Reading a Helical Minibinder Against an Ester Cyclase

The target is an ester cyclase from an unclassified Duganella species, and the sequence used here may be only one domain of it. The binder is an 88-residue minibinder built mainly from helices. Every structure and every binding effect described below is a computed estimate, not a measurement, and would need experiments to confirm it.

Target sequence: MQAIDIVKQYASAFNAHNVPAVLELFGSTGTYTDPVAGNALHQADLGGYIHGLLGAFPDLQFELVRLAPAGDNLVVLEWIMHGTNTGPSPSGPASGRTLAMPGVDLITVDGDGIAHLVAYFDRMLYAEQMGLLPQEQAA
Starting design: MSEEEKKRKLRKIMKLIVYIMIKGGSQEEYVRKDFMEYLEFFVEKRGVELSEEEKEELVDFMIEVYEKYLDEGITIEEADELVDEYIS

Predicted starting complex, target first:
Amino acid sequence: MQAIDIVKQYASAFNAHNVPAVLELFGSTGTYTDPVAGNALHQADLGGYIHGLLGAFPDLQFELVRLAPAGDNLVVLEWIMHGTNTGPSPSGPASGRTLAMPGVDLITVDGDGIAHLVAYFDRMLYAEQMGLLPQEQAA
Amino acid sequence: MSEEEKKRKLRKIMKLIVYIMIKGGSQEEYVRKDFMEYLEFFVEKRGVELSEEEKEELVDFMIEVYEKYLDEGITIEEADELVDEYIS
């Protein structure tokens, strides 16, 4: 299976809100890193993170903007994360606010699984959209 | 699959699901749905055959462990021990 096909499966599983299917793509050794989750989450910790994220945004969907190989086993996935904050999160109760946040994943594929996924996105934009900046929290 | 292999797989599956639910949290009305969906995926993926009645019983137990975490403050290690005792 081509590396790009594995990344398509990842996006499809995530957009289906199928937490176990996402975890199976990482296996026991694959790691996930992003600016909110932290460094090198795997297995049950990654599962908990994704489960919590989907609880906060039950309608969460990743729009795939660009998907391109960047070497033998590296894939770049540019996305926009869409969702409505209708569930509670570590930031507080549901705000009802809408998220449309662009980001990029650098995904290293090894065989039929994901060895490493490192996501880059702007936490300041997230905070702005969720009303967490000082001038917005007063509203 | 041998009875011992089935038990070993179930213990791992149940511990994983309980941990995921503890770490991510869930609104009360979705707890049972999420436990059932995760159990069904993992048992199918790992080749563990369960009746619908067996699935319901395992979900009931995992919810009990989850609620002990929430209400009684048991540790993850204690939750794992409860699973080991249940699938002994």
């Amino acid at each position: 299976m081509q590396a790009i096909d594995i990344v398509k499966q990842y996006a499809s599983a995530f957009n289906a809100h199928n937490v176990p299917a996402v975890l199976e793509l990482f296996g026991s050794t694959g790691t996930y890193t992003d600016p909110v989750a932290g460094n090198a989450l795997h297995q049950a910790d990654l599962g908990g993170y994704i489960h919590g994220l989907l609880g906060a945004f039950p309608d969460l969907q990743f729009e795939l903007v660009r998907l391109a190989p960047a070497g033998d086993n590296l894939v770049v996935l540019e996305w926009i994360m869409h969702g409505t904050n209708t569930g509670p999160s570590p930031s507080g109760p549901a705000s009802g606010r809408t998220l449309a946040m662009p980001g990029v994943d650098l995904i290293t594929v090894d065989g039929d699984g994901i060895a490493h996924l490192v996501a880059y996105f702007d936490r300041m934009l997230y905070a702005e959209q969720m009303g967490l900046l000082p001038q917005e929290q007063a509203a | 699959m041998s009875e011992e292999e089935k038990k070993r797989k179930l213990r791992k599956i149940m511990k994983l699901i309980v941990y995921i639910m503890i770490k991510g949290g869930s609104q009360e009305e979705y707890v049972r749905k999420d436990f059932m969906e995760y159990l069904e995926f993992f048992v199918e993926k790992r080749g563990v055959e369960l009746s619908e009645e067996e699935k319901e019983e395992l979900v009931d137990f995992m919810i009990e462990v989850y609620e002990k975490y929430l209400d009684e403050g048991i540790t993850i290690e204690e939750a794992d021990e409860l699973v080991d005792e249940y699938i002994s």

In the starting model, helices 1 and 2 of the binder and the loop between them cover two helical stretches of the target. The first stretch runs from Val19 to Glu24, the second from Ala44 to Gly52. From binder helix 1, Leu16 packs against the target's Ala44, Tyr19 packs on Ala44 and Asp45 and hydrogen-bonds to Asp45, Ile20 sits on Gly47 and His51, and Met21 also touches His51. In the loop, the backbone of Gly25 hydrogen-bonds to His51, and Gln27 lies against Pro88. From helix 2, Asp34 packs on His51, while Tyr38 packs on Val19, Pro20 and His51 and hydrogen-bonds to His51. Phe41 covers Asn18, Pro20, Ala21 and Glu24, and Phe42 adds to the contact with Pro20. Lys45 packs on Glu24, and Arg46 forms a salt bridge with it. This design is the first running best, and each variant is compared with the running best of its moment.

1. The first variant is I20A/Y38Q, one substitution on each of the binder's two contact helices. It is predicted to bind far worse, so the starting design remains the running best. Ile20 had packed on the target's Gly47 and His51, and Tyr38 on Val19, Pro20 and His51, with a hydrogen bond to His51. The model no longer places the variant reliably, so its new contacts cannot be read. A likely reason is lost apolar surface, since Ala is much smaller than Ile and Gln lacks the aromatic ring of Tyr.

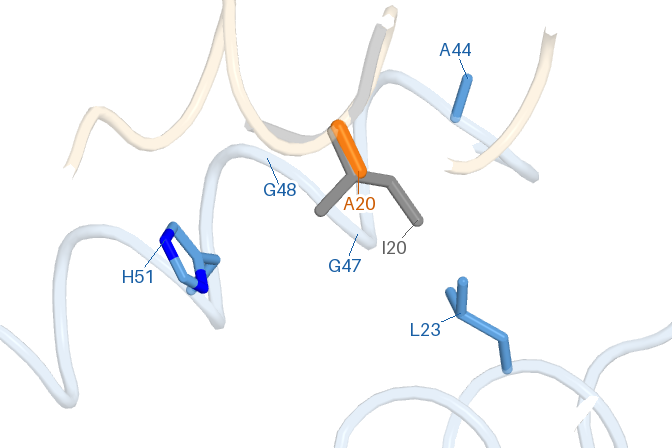
I20A with the old side chain gray, the new one orange and the target's Leu23, Ala44, Gly47, Gly48 and His51 blue, the variant laid onto the earlier design's pose. In every panel, a dashed line is a polar contact in that particular model; a bond that most other predictions lack is treated as absent in the text.

2. I20K/F42M puts a charged chain on helix 1 and a flexible one on helix 2. The calculation strongly disfavors the pair, and neither substitution is kept. Ile20 had rested on the target's Gly47 and His51, and Phe42 on Pro20; for the variant, no dependable placement emerges. Lys20 probably suits a largely apolar contact poorly because of its charge, but the share owed to Met42 is unknown.

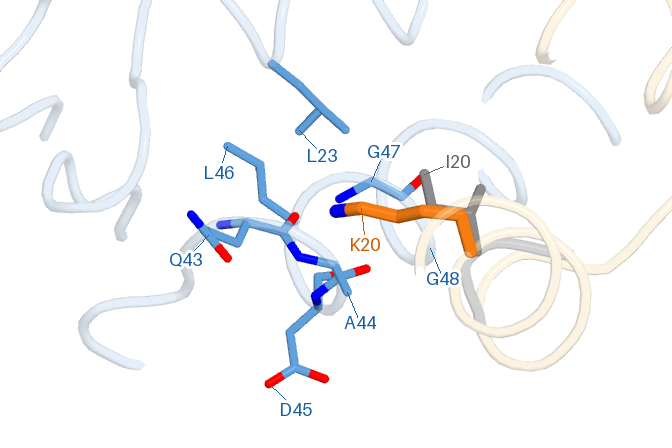
I20K beside the target's Gln43, Ala44, Asp45, Gly47 and Gly48, with the variant laid onto the earlier design's pose.

3. K23M/S26M changes the end of helix 1 and the loop after it. The variant underperforms the running best in silico, by a plain rather than a large margin, and is set aside. Lys23 had only light contact with the target's Asp45 and Gly48, and Met23 keeps just a light touch on Gly48. Position 26 shifts from grazing His51 to grazing Pro88. Nearby, Gly25 loses its backbone hydrogen bond to His51, and Gln27 moves from Pro88 to Gly55. Losing the positive charge near Asp45 may contribute, though the two substitutions are not separated.

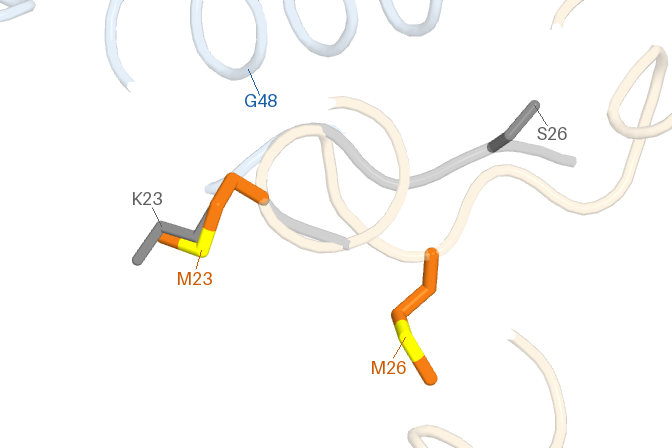
K23M and S26M near the target's Gly48, with the old binder laid onto the new pose.

4. I20S/Y38R returns to the two positions of the first variant with different chemistry. Predicted affinity falls steeply, and the running best is unchanged. The Ile20 packing on the target's Gly47 and His51 can no longer be counted on, nor can Tyr38's contacts with Val19, Pro20 and His51, because the complex is not modelled with confidence. Both new side chains are more polar than those they replace, which plausibly weakens an apolar contact.

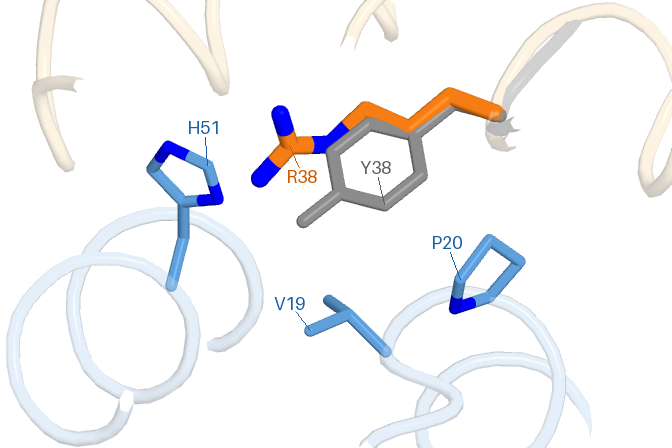
Y38R beside the target's Val19, Pro20 and His51, with the variant laid onto the earlier design's pose.

5. I20P/F41E/F42L makes three substitutions at contact positions. Together they are predicted to be highly deleterious, and none is carried forward. Ile20 had touched the target's Gly47 and His51, Phe41 had covered Asn18, Pro20, Ala21 and Glu24, and Phe42 had met Pro20. The variant has no trustworthy pose. Two hazards are easy to name: Pro tends to disrupt a helix, and Glu41 would bring negative charge close to the target's own Glu24. The trial cannot say which matters more.

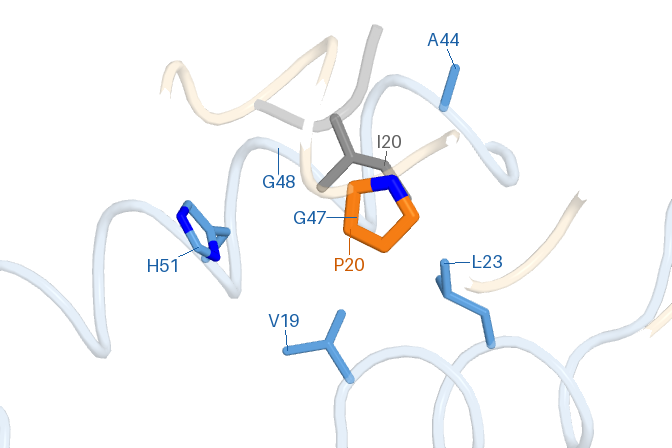
I20P beside the target's Val19, Leu23, Ala44, Gly47, Gly48 and His51.

6. I20F/F41L exchanges one hydrophobic residue for another at both positions. The variant is nevertheless predicted to bind far worse, and the starting design stays in place. Neither the old Ile20 contacts with the target's Gly47 and His51 nor the Phe41 contacts with Asn18, Pro20, Ala21 and Glu24 can be traced in a reliable model. Since hydrophobicity is kept, size and shape are the likelier problem: Phe is bulkier than Ile, and Leu lacks a ring.

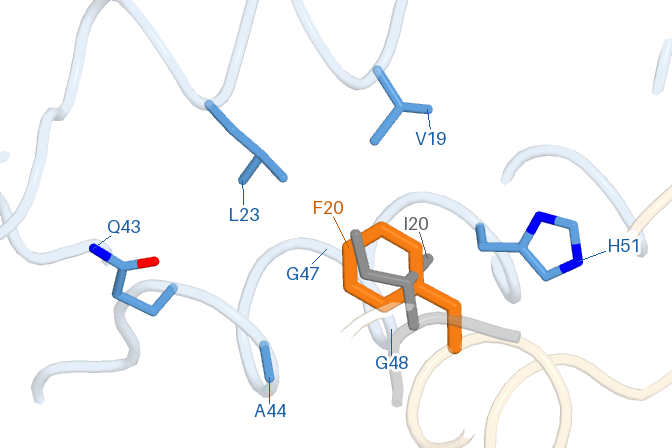
I20F beside the target's Val19, Leu23, Ala44, Gly47, Gly48 and His51.

7. I20H/G24Y places two rings along the same face of helix 1. The calculation disfavors it by a wide margin, and both positions keep their earlier residues. Ile20 had packed on the target's Gly47 and His51, while Gly24 lay lightly against Gly48, His51 and Gly52. The variant's pose is too uncertain to interpret. Replacing Gly24, which has no side chain, with a large Tyr probably crowds a close approach, though His20 may also be to blame.

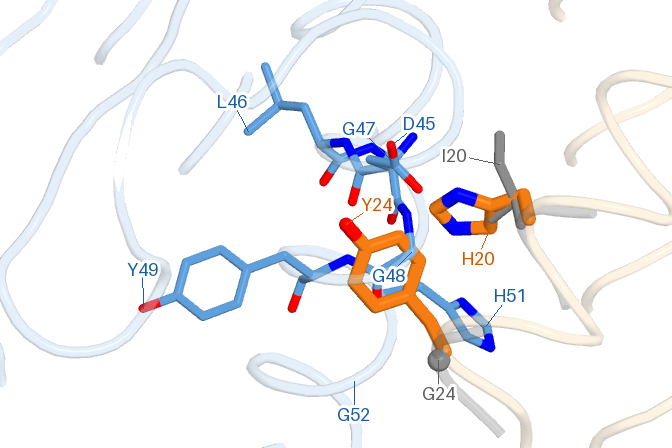
I20H and G24Y beside the target's Asp45, Gly47, Gly48, His51 and Gly52, with the variant laid onto the earlier design's pose.

8. E28P/L39F/Y69H alters the loop, helix 2 and helix 3 of the binder. This variant is predicted to bind better and becomes the new running best, so Pro28, Phe39 and His69 are carried forward. None of the three positions has a lasting contact with the target before or after the change. The contacts therefore do not explain the gain. An effect on the binder's own fold is possible, but nothing here shows it or divides the credit.

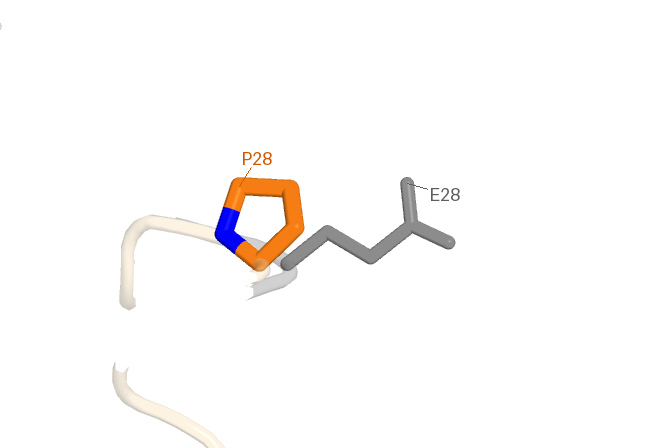
E28P, with no target residue close enough to be drawn.

9. G24S/K45Y is built on that updated design. It is predicted to bind far worse, and the running best holds. Gly24 had lain close to the target's Gly48, His51 and Gly52, and Lys45 had packed on Glu24. No confident arrangement of the variant is available. Even the small Ser adds bulk where Gly had none, and Tyr45 gives up a positive charge near Glu24; either could contribute.

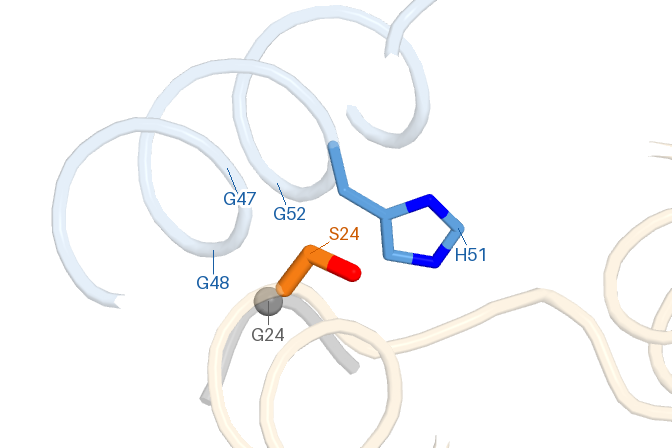
G24S beside the target's Gly47, Gly48, His51 and Gly52, with the variant laid onto the earlier design's pose.

10. Y19F/I20V/F41L trims three contact side chains. In silico it falls far short of the running best, and all three residues revert. Tyr19 had packed on the target's Ala44 and Asp45 and hydrogen-bonded to Asp45, Ile20 had covered Gly47 and His51, and Phe41 had spanned Asn18, Pro20, Ala21 and Glu24. The variant is not placed reliably. Each substitution removes something small, a hydroxyl, a methylene or a ring, and the losses may add up.

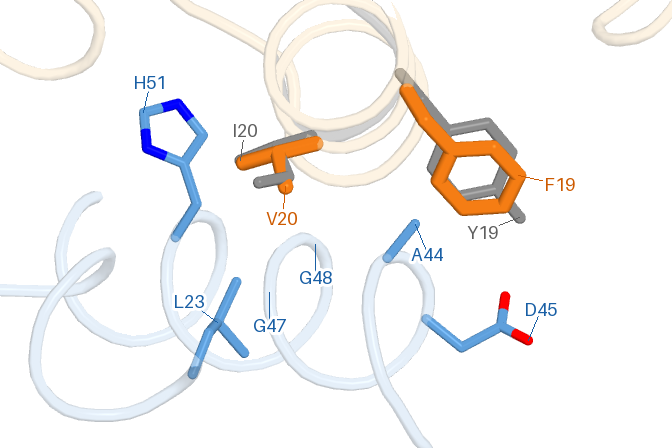
Y19F and I20V beside the target's Ala44, Asp45, Gly47, Gly48 and His51.

11. G24I/F41L combines a bulky residue on helix 1 with a ringless one on helix 2. Predicted affinity drops sharply, and the substitutions are not adopted. Gly24 had only brushed the target's Gly48, His51 and Gly52, while Phe41 had packed on Asn18, Pro20, Ala21 and Glu24. The model offers no firm pose for the pair. Ile24 brings a branched side chain to a tight spot, a plausible cause that Leu41 prevents us from isolating.

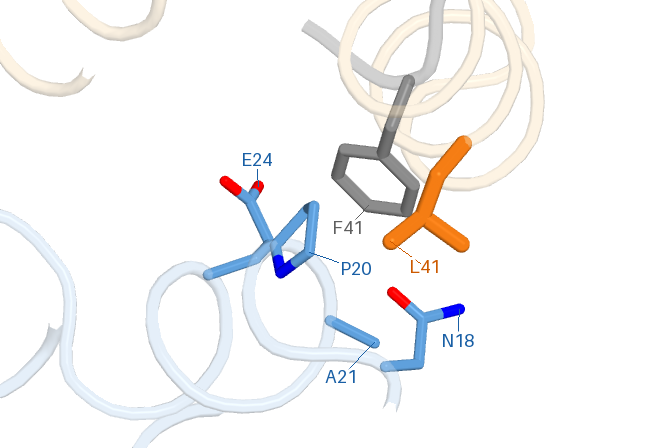
F41L beside the target's Asn18, Pro20, Ala21 and Glu24.

12. Y19N/V48I pairs a contact position on helix 1 with a loop position away from the target. The variant outperforms the running best in silico and replaces it, so Asn19 and Ile48 are carried forward. Tyr19 had packed on the target's Ala44 and Asp45 with a hydrogen bond to Asp45; Asn19 only grazes Ala44. Position 48 has no steady target contact either way. Meanwhile Leu16 gains contact with Gln43, and both Ile20 and Lys23 gain contact with Ala44. The smaller Asn may let these neighbors settle closer, but Ile48 could also play a part.

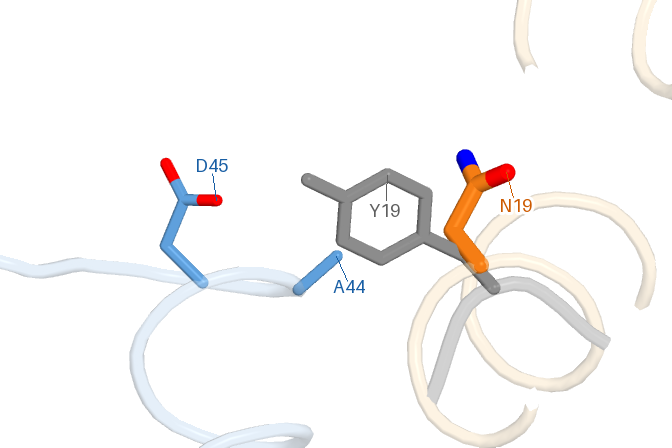
Y19N beside the target's Ala44 and Asp45.

13. Y38N/F41L/K45R makes three substitutions along helix 2. It is predicted to bind far worse, and the running best stays put. Asn38 keeps only faint contact with the target's Val19, Pro20 and His51, and the hydrogen bond to His51 is gone. Phe41 had packed on Pro20, Ala21 and Glu24; Leu41 reaches Asn18 and Pro20 instead. Arg45 actually gains, adding Pro20 and Ala21 to its contact with Glu24 and forming a salt bridge there. That gain apparently does not offset the lost aromatic contacts at 38 and 41.

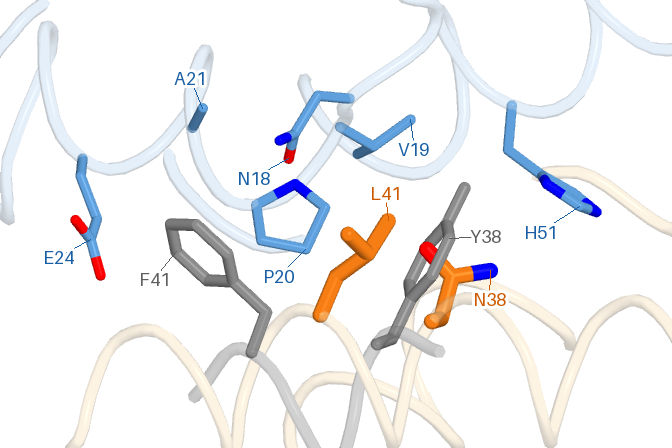
Y38N and F41L beside the target's Asn18, Val19, Pro20, Ala21, Glu24 and His51.

14. I20W/K45N sets a very large side chain on helix 1 and a short polar one on helix 2. The calculation strongly disfavors the variant, which is dropped. Ile20 had packed on the target's Ala44, Gly47 and His51. Trp20 touches more residues, namely Val19, Pro20, Leu23, Ala44, Gly47 and Gly48, but leaves His51. Asn45 barely reaches Glu24, Leu16 loses Gln43, and Lys23 loses its packing on Asp45, while the Gln27 side chain gains a hydrogen bond to the backbone of Gly55. Trp's bulk may displace its neighbors, so a longer contact list need not mean a better predicted fit.

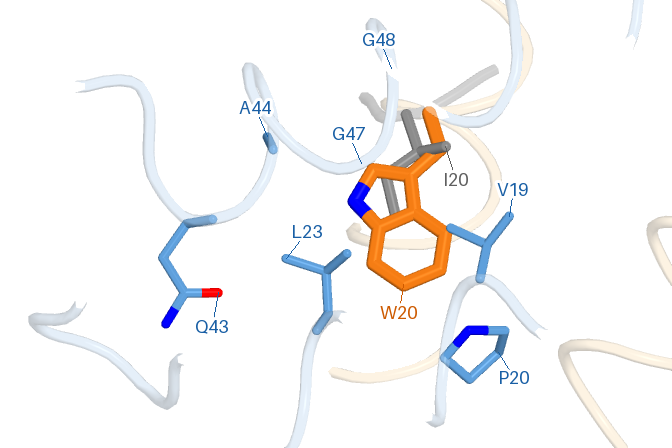
I20W beside the target's Val19, Pro20, Leu23, Ala44, Gly47 and Gly48.

15. G24N/F41E introduces a polar residue on helix 1 and a charged one on helix 2. Together they are predicted to be severely deleterious, and the running best is retained. Gly24 had sat lightly on the target's Gly48, His51 and Gly52, and Phe41 had packed on Pro20, Ala21 and Glu24. The variant's placement cannot be trusted. Glu41 would probably be repelled by Glu24, and Asn24 adds bulk, so both remain suspects.

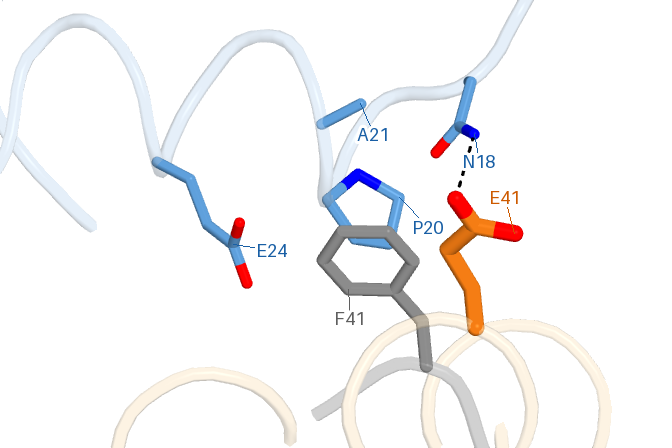
F41E beside the target's Asn18, Pro20, Ala21 and Glu24.

16. L16V/F41W shortens a side chain on helix 1 and enlarges a ring on helix 2. The variant is predicted to bind worse, though not drastically so, and the running best stands. Leu16 had packed on the target's Gln43 and Ala44, whereas Val16 only skims Ala44. Trp41 keeps the contacts Phe41 had with Pro20, Ala21 and Glu24. The shorter reach of Val16 is the more visible loss, but a cost from the larger Trp cannot be excluded.

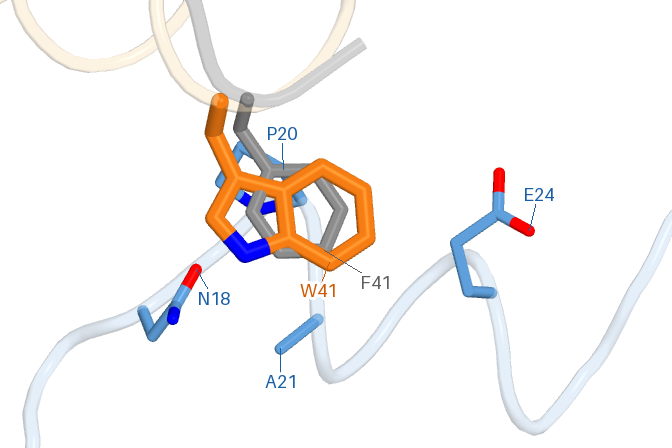
F41W beside the target's Asn18, Pro20, Ala21 and Glu24.

17. L16M/G25F/F41H touches helix 1, the loop and helix 2. Predicted affinity falls by a large margin, and nothing is carried forward. Met16 preserves the contacts with the target's Gln43 and Ala44. Phe25 loses the backbone hydrogen bond to His51 and packs on Pro88, Ser89 and Pro90 instead, while Ser26 gains a hydrogen bond to His51. His41 still meets Pro20 and Ala21 but no longer packs on Glu24. His is more polar than Phe, which may weaken that apolar patch, and the altered loop may cost more.

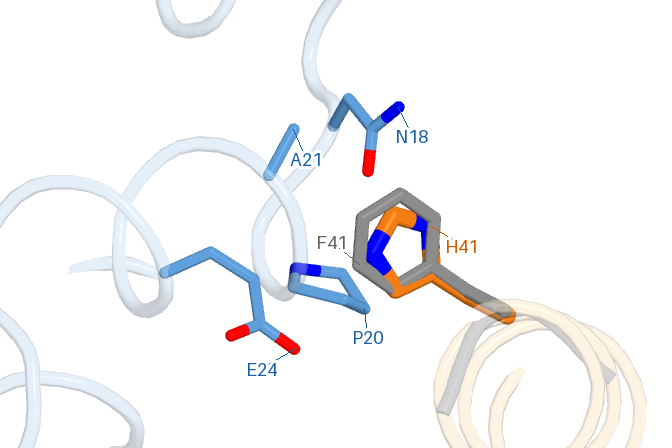
F41H beside the target's Asn18, Pro20, Ala21 and Glu24.

The overall best is the design from variant 12, which carries E28P, L39F, Y69H, Y19N and V48I and is predicted to bind far better than the starting design.

Final design: MSEEEKKRKLRKIMKLIVNIMIKGGSQPEYVRKDFMEYFEFFVEKRGIELSEEEKEELVDFMIEVYEKHLDEGITIEEADELVDEYIS

Its modelled interface is confident. Besides the contacts already described, Lys23 forms a salt bridge with the target's Asp45, and Phe42 packs on both Pro20 and Glu24.

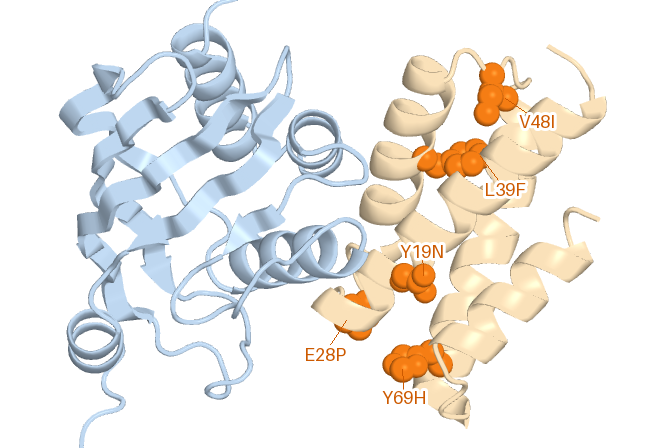
The whole final complex, with the target pale blue, the binder pale orange and the side chains that differ from the start shown as orange spheres.

What does this target want from a binder? On helix 1, the predictions favor Ile at position 20, against the target's Ala44, Gly47 and His51. Smaller, larger, polar and charged replacements all did far worse, although always alongside another substitution. Leu16 suits the neighboring Gln43 and Ala44; Val lost contact there, while Met kept it in a variant that failed for unresolved reasons. Gly24 is best left without a side chain, since Ser, Asn, Ile and Tyr all appeared in much weaker variants. Position 19 tolerates the small polar Asn, and a positive charge at 23 fits Asp45.

On helix 2, the predictions favor aromatic residues facing the target's first helical stretch. Tyr38 combines packing with a hydrogen bond to His51, and Gln, Arg and Asn were no substitute in the combinations tried. Phe41 fits Pro20, Ala21 and Glu24; Leu, His and Glu came with large predicted losses, and Trp with a smaller one. Phe42 supports the same patch, though its replacements were never tested alone. Near Glu24, positive charge at 45 and 46 makes chemical sense, and negative charge is best avoided.

In the loop, it seems wise to keep Gly25 and its backbone hydrogen bond to His51, which was absent in both variants that disturbed this stretch and lost ground. Finally, positions away from the target deserve attention too: one of the two predicted gains came entirely from residues with no steady target contact, for reasons the contacts cannot reveal.